An arginine, flanked by a histidine and a threonine on one strand, marks this site on an (S)-ureidoglycine aminohydrolase cupin domain-containing protein from Alphaproteobacteria. The binder was a 92-residue miniprotein. All structures and outcomes here were predicted by computer, and none was tested experimentally.

Target sequence: MVGEPKHRTWNVEDDGEGTYAGLWESTPGEWRIEYDEWEFCHIISGEGTVTHDDGTTLRYGPGDAFVLRPGFRGTWRVDLTTRKHYVIRT

Starting binder: QFSLADRKKMFKFFAQVAAEAKRQGITSHELFERLADSGDPTVAAYSRYRLSHPVGTPEEEEKLLADLAEAYNNGTPEEKEKALKKFMVLYR

Co-folded model of the target and the binder:
Amino acid sequence: MVGEPKHRTWNVEDDGEGTYAGLWESTPGEWRIEYDEWEFCHIISGEGTVTHDDGTTLRYGPGDAFVLRPGFRGTWRVDLTTRKHYVIRT
Amino acid sequence: QFSLADRKKMFKFFAQVAAEAKRQGITSHELFERLADSGDPTVAAYSRYRLSHPVGTPEEEEKLLADLAEAYNNGTPEEKEKALKKFMVLYR
Repeated sequence: MVGEPKHRTWNVEDDGEGTYAGLWESTPGEWRIEYDEWEFCHIISGEGTVTHDDGTTLRYGPGDAFVLRPGFRGTWRVDLTTRKHYVIRT
Repeated sequence: QFSLADRKKMFKFFAQVAAEAKRQGITSHELFERLADSGDPTVAAYSRYRLSHPVGTPEEEEKLLADLAEAYNNGTPEEKEKALKKFMVLYR
């Protein structure tokens, strides 16, 4: 982890069957992510980079959307405070 | 930075703190604040992680933590697994 990012979650969906949706925010920093869930991300604001251990890299900005799939292992870097909508299936 | 294995241990710790806070008649938030200054480095680190990752309003988070503790301590294996997955989603 680089920096001291603060994360905040406002979850608005929990169907009891593994579906979550909400809003998430992180201040600048860099940390490792390891996903066993599926996540759709829609970037509301901010800039950063998501880098997979297999060498795939995605730079994001406002309005971008992408999916993180089960088994994803990599790094999330926030350069400008990022807010996103998410939908997660466990 | 915490591995998946560390985060599973953290889930157990959060559930234990929530149950203990209930027994003492204080909020989980208050107990985490006390434990953030623990001489045990793991206890301190897990407590600080919780304090830097708020979920919802303070009232909503107290209910969340109480529900996770109930599932961890008294749930079926399926209920415990669902609670772990919810923890993994909300505290990331």

Binder residues 53 to 55 formed a short strand beside target H7, R8 and T9, while the binder's last helix lay against target N11, D14 and Y20. Each variant was built on and compared with the template, the best design so far, initially this starting binder. Edited positions always belong to the binder.

The first variant combined L4→I, K85→D and R92→L. L4 had touched target E34, K85 had no steady partner, and R92 formed a salt bridge with target E39. The predicted effect on binding was strongly unfavorable. No reliable pose emerged, perhaps partly because leucine cannot pair with an acid.

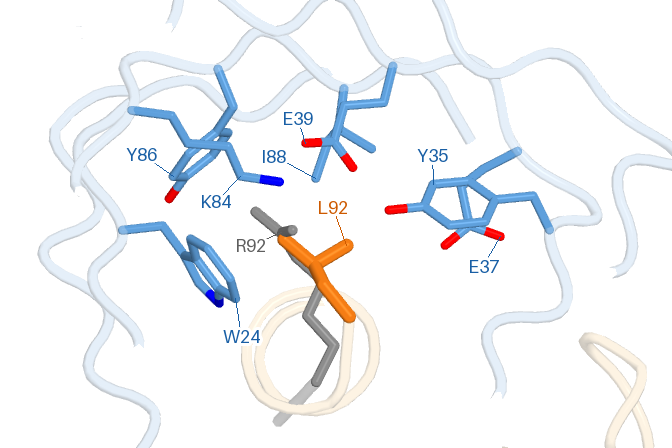
R92→L near target Y35, E37 and E39, with the old side chain gray, the new one orange and target residues blue. Here and below, any dashes link polar atoms that lie close in one sampled model; the text goes by what most predictions agree on, which may be fewer bonds.

Next came S28→A, P54→E and E78→K. Only P54 had steady contacts, resting against target R8 and bonding to the backbone of target T9. Swapped into the template, these edits boosted predicted binding, and all were kept. E54 gained a salt bridge with target R8 and a backbone hydrogen bond with target H7, although L4 let go of target E34. Unlike proline, glutamate offers a charge and a backbone NH, which plausibly helped, but the edit was not isolated.

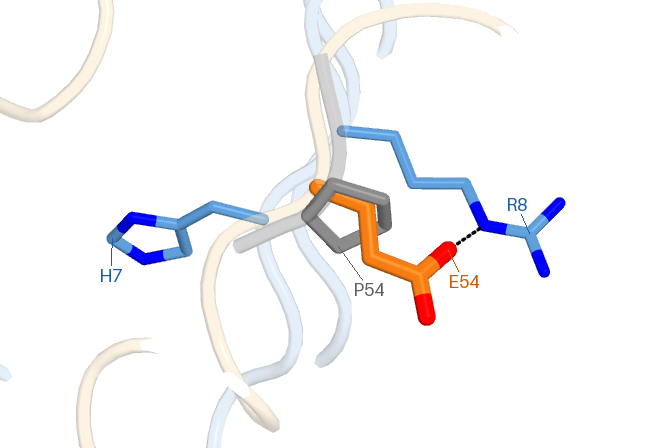
P54→E beside target H7 and R8.

A15→V and T57→G, both at positions without steady contacts, accompanied E54→P, at the partner of target R8. My guess from the modelling was that they weakened binding. Restoring proline removed the salt bridge and the backbone bond to target H7, supporting the case for glutamate.

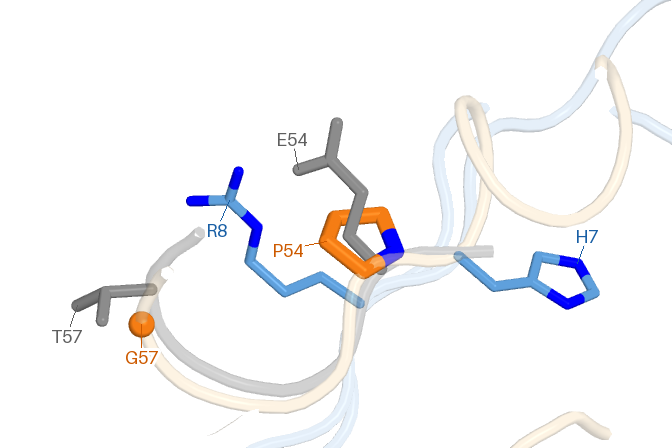
E54→P and T57→G, with target H7 and R8.

G56→V, K86→R and R92→N altered a backbone partner of target T9 and the residues paired with target D14 and E39. The computed effect on binding was severely unfavorable. The binder had no dependable placement, so lost charge at 92 could not be separated from added bulk at 56.

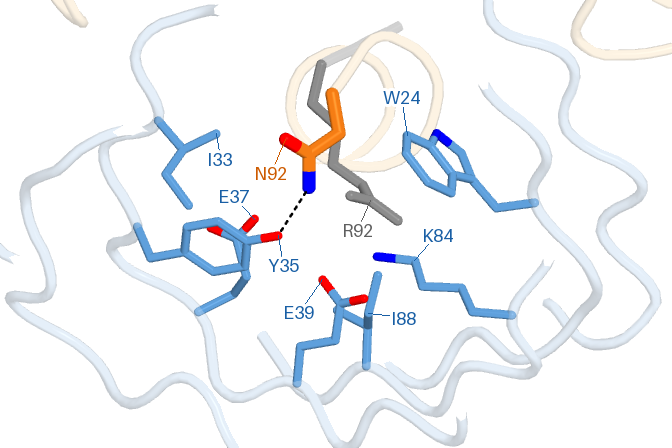
R92→N near target Y35, E37 and E39.

S52→D was tried with R92→L. S52 had bonded to the backbone of target H7, and R92 to target Y35 and E39. In the template, the pair impaired predicted binding. D52 gained a salt bridge with target K6, but L92 only grazed target H7 and E39. The new charge pair apparently could not replace the old.

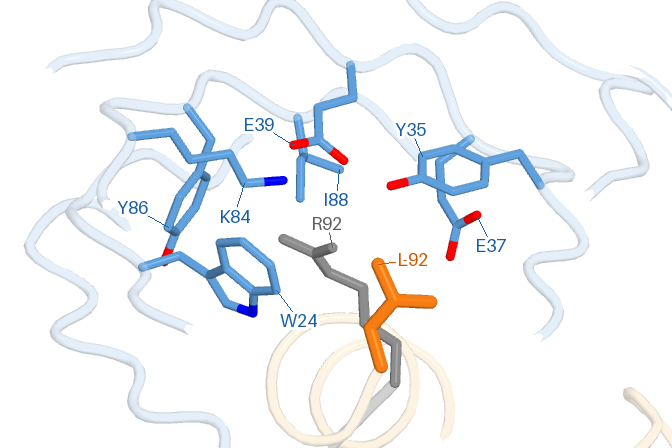
R92→L with target Y35, E37 and E39.

G56→P and V89→Y replaced the glycine bonded to target T9 and the valine resting on target Y20. I expected from the prediction that binding was much weaker. No trustworthy pose was found; proline lacks a backbone NH, and tyrosine may have been too large.

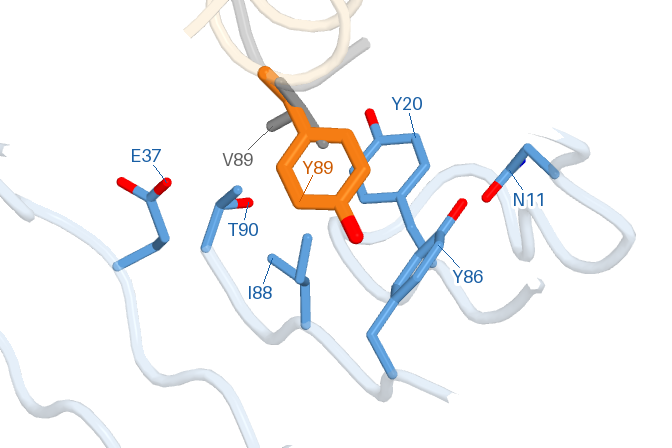
V89→Y, overlaid on the template's pose, near target Y20 and I88.

H53→S, G56→Y and K86→F changed residues that had engaged target H7, T9 and D14, respectively. The modelled effect on binding was very unfavorable. The pose was uncertain, though phenylalanine could not have preserved lysine's salt bridge in any arrangement.

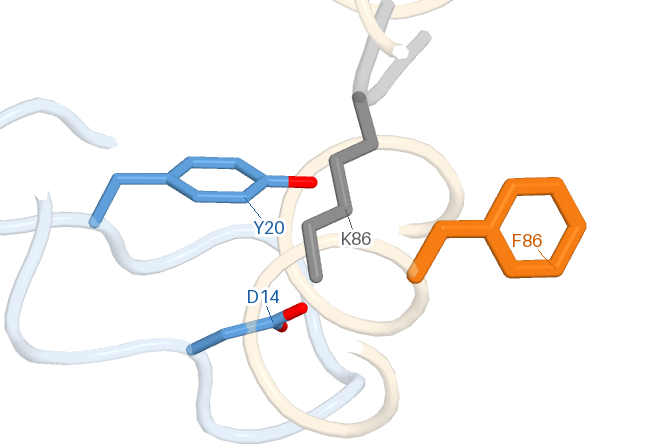
K86→F, overlaid on the template's pose, with target D14 and Y20.

Another variant carried L51→D, E54→W and G56→H. L51 had brushed target K6, E54 paired with target R8, and G56 bonded to target T9. Together they greatly impaired predicted binding. W54 lay against target R8 without a salt bridge, while H56 kept its backbone bond and also reached target W10 and N11. The lost charge pair may have outweighed these gains.

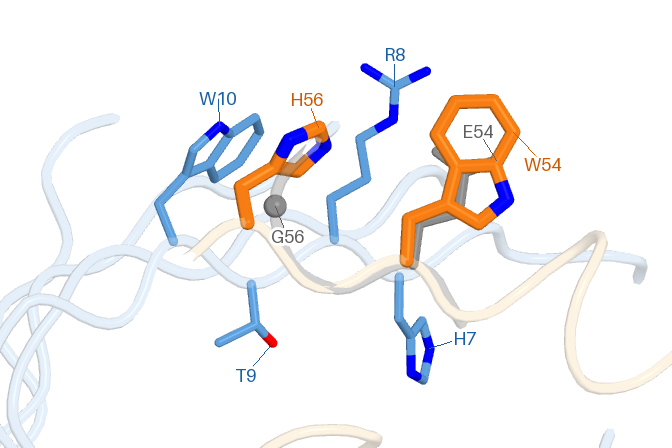
E54→W and G56→H along target H7, R8, T9 and W10.

L51→F, G56→S and L90→Y involved residues next to target K6, T9 and N11, respectively. My reading was that predicted binding weakened sharply. No convincing pose remained. Every replacement of G56 had now fared badly, suggesting a need for glycine's small size or flexibility, although other edits were always present.

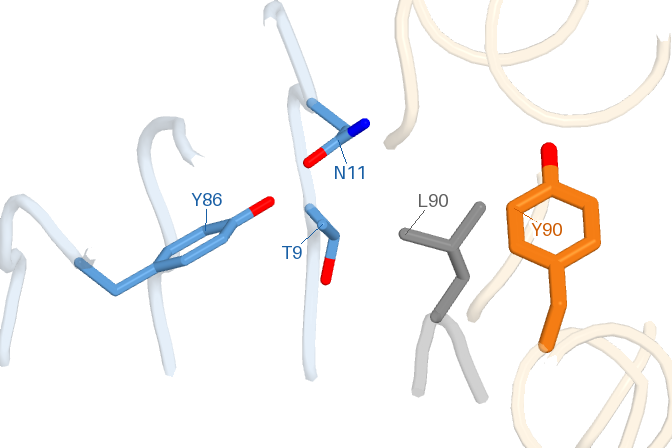
L90→Y, overlaid on the template's pose, near target T9, N11 and Y86.

A15→V and A19→D changed first-helix positions with no steady target contact. Their predicted effect on binding was favorable, and both entered the template. Neither new residue engaged the target, but L4 regained target E34 and the backbone of R92 bonded to target H7. Any benefit was probably indirect.

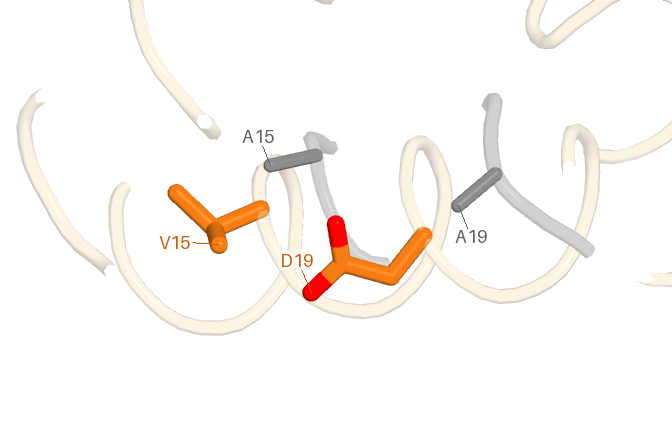
A15→V and A19→D, with the old binder overlaid on the new pose and no target residue close enough to draw.

Y49→L, E54→R and V89→I followed. Y49 had no steady partner, E54 paired with target R8, and V89 sat against target Y20 and I88. Placed in the template, they reduced modelled binding. I89 additionally reached target E37 and T90, but L4 lost target E34. R54 set a positive charge beside target R8 in place of the salt bridge, a likely cost.

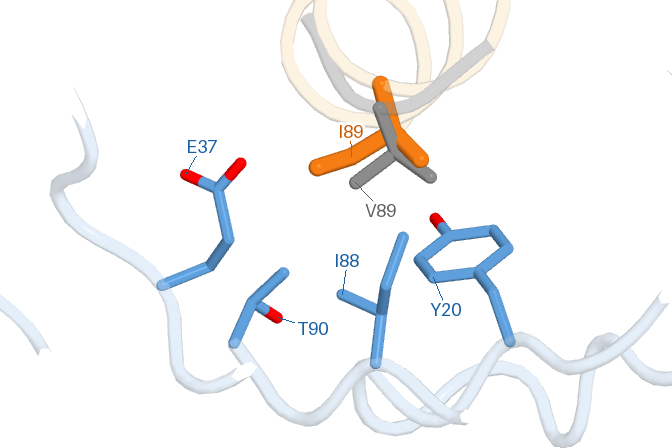
V89→I among target Y20, E37, I88 and T90.

S3→N, R34→Q and R50→Y altered a serine that skimmed target E34 and arginines without steady contacts. My expectation from the model was stronger binding, and all three were carried forward. The new residues added no contacts, while E54 settled against target R8 and H53 lost its hydrogen bond to target H7. The contacts did not clearly explain the gain.

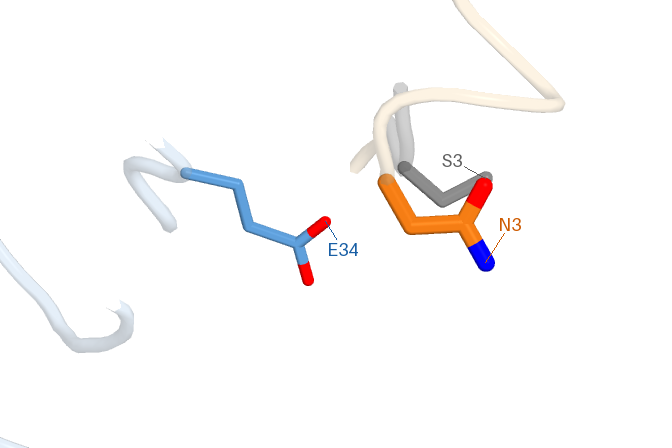
S3→N near target E34.

K85→R, K86→D and R92→Q came next. K85 had grazed target T90, K86 paired with target D14, and R92 with target E37 and E39. The computed effect on binding was unfavorable. R85 and D86 hydrogen-bonded to target Y20, and K82 took up target D14. However, D86 faced that same acid and Q92 formed no salt bridges, so poorer charge matching was the likely cause.

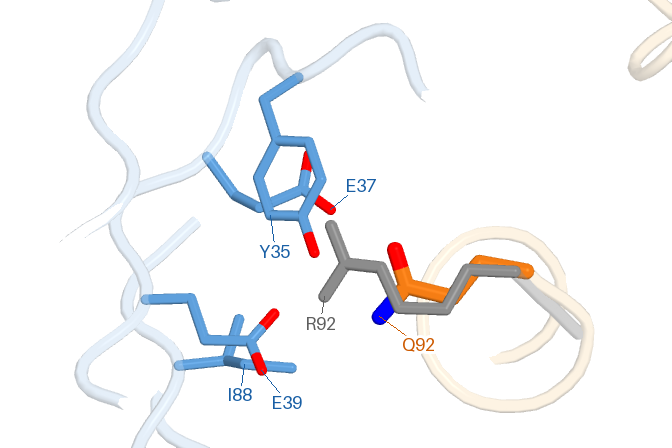
R92→Q with target Y35, E37, E39 and I88.

E54→D, V89→E and R92→L changed the partners of target R8, of target Y20 and I88, and of target E37 and E39. Swapped in, they badly impaired predicted binding. No credible pose resulted. Placing an acid on a hydrophobic patch while removing a nearby positive charge could explain this, leaving aspartate's own effect unknown.

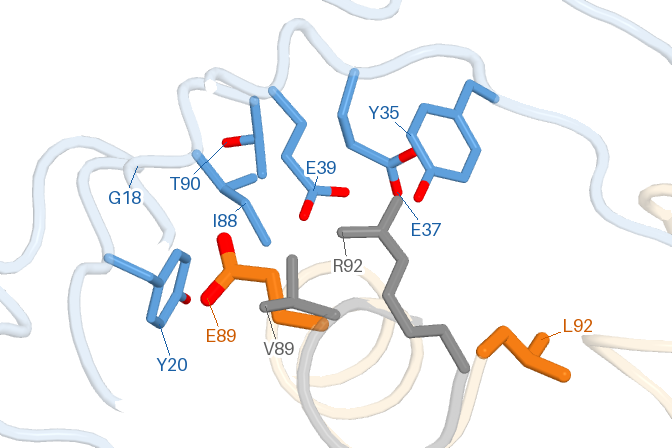
R92→L and V89→E, overlaid on the template's pose, near target Y20, E37, E39 and I88.

S52→R, H53→F and E54→T rewrote the stretch running along target H7, R8 and T9. I took the prediction to mean weaker binding. The backbone pairing survived, F53 still met target H7, and R52 reached target P5. Threonine could not form a salt bridge with target R8, which probably mattered.

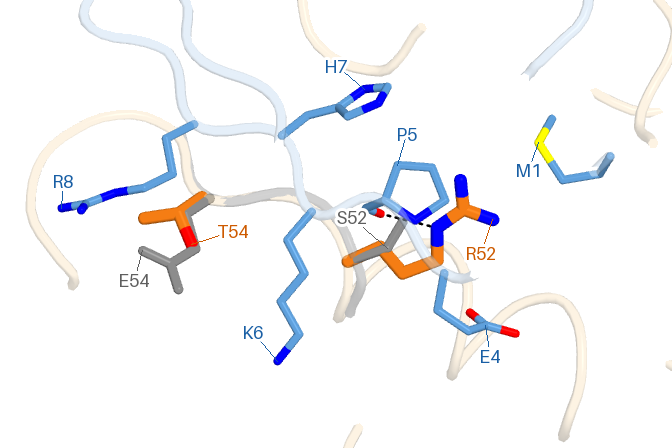
E54→T and S52→R alongside target P5, K6, H7 and R8.

K82→V, M88→E and L90→Q replaced a lysine bonded to the backbone of target G16, a methionine brushing target E37, and a leucine against target N11. The predicted effect on binding was highly unfavorable. Q90 hydrogen-bonded to target N11, but V82 lost its bond and E88 had no steady partner. Trading hydrophobic side chains for polar ones may have contributed.

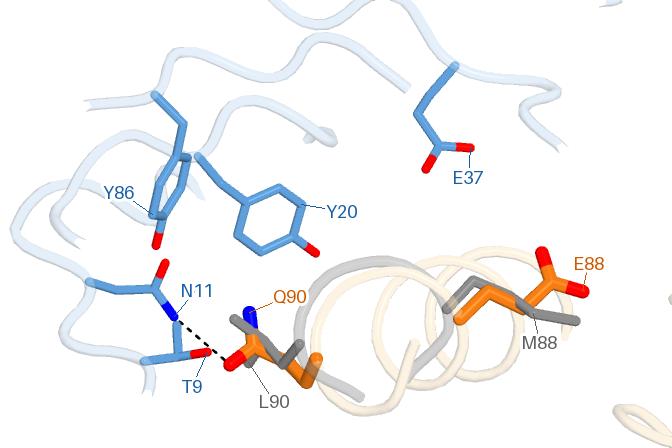
L90→Q and M88→E near target N11, Y20 and E37.

N3→H, E54→K and K86→R changed a light contact with target E34 and the salt bridges with target R8 and D14. In the template, they cut modelled binding steeply. H3 met target R32 and R86 preserved its salt bridge, but K54 put like charges together at target R8, and G56 lost its bond to target T9. The disturbed strand pairing seemed the likeliest cause.

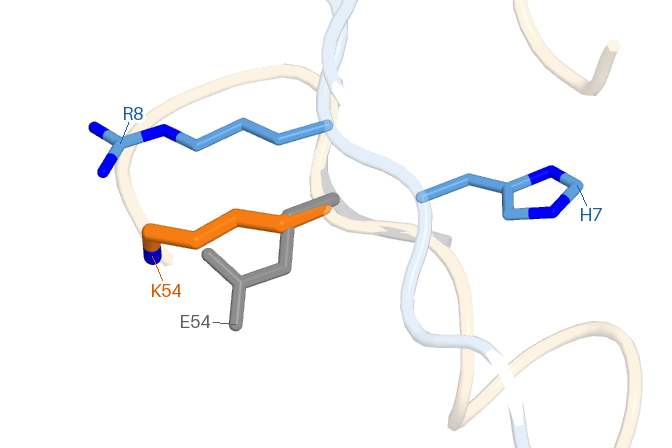
E54→K beside target H7 and R8.

The best design overall carried S3→N, A15→V, A19→D, S28→A, R34→Q, R50→Y, P54→E and E78→K. It was predicted to bind far better than the start, with a confidently modelled interface.

Final binder: QFNLADRKKMFKFFVQVADEAKRQGITAHELFEQLADSGDPTVAAYSRYYLSHEVGTPEEEEKLLADLAEAYNNGTPKEKEKALKKFMVLYR

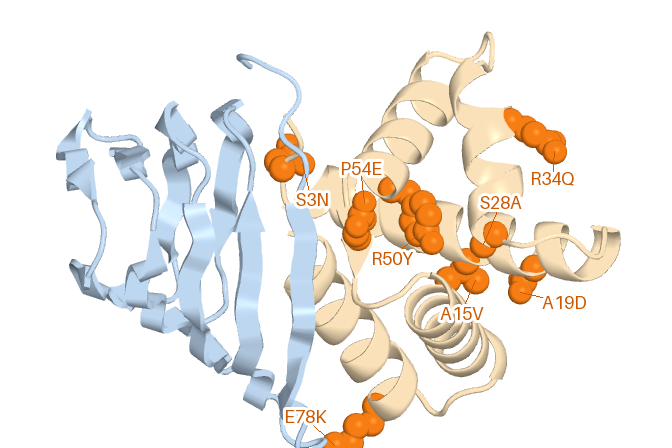
The whole final complex, with the target pale blue, the binder pale orange and side chains that differ from the start as orange spheres.

The predictions favored a binder that paired its backbone with target H7 and T9 through positions 52, 54 and 56, with glutamate at 54 facing target R8 and glycine at 56. They favored lysine at 86 for target D14, arginine at 92 for target E37 and E39, and lysine at 82 for the backbone of target G16. Modest hydrophobic side chains suited the rest: V89 against target Y20 and I88, and L90 against target N11. Because edits came in groups, each preference remains an inference. The changes to avoid, by these predictions, were removing or reversing the paired charges, replacing G56, and putting large aromatic or polar residues at 89 and 90, even when they promised extra contacts.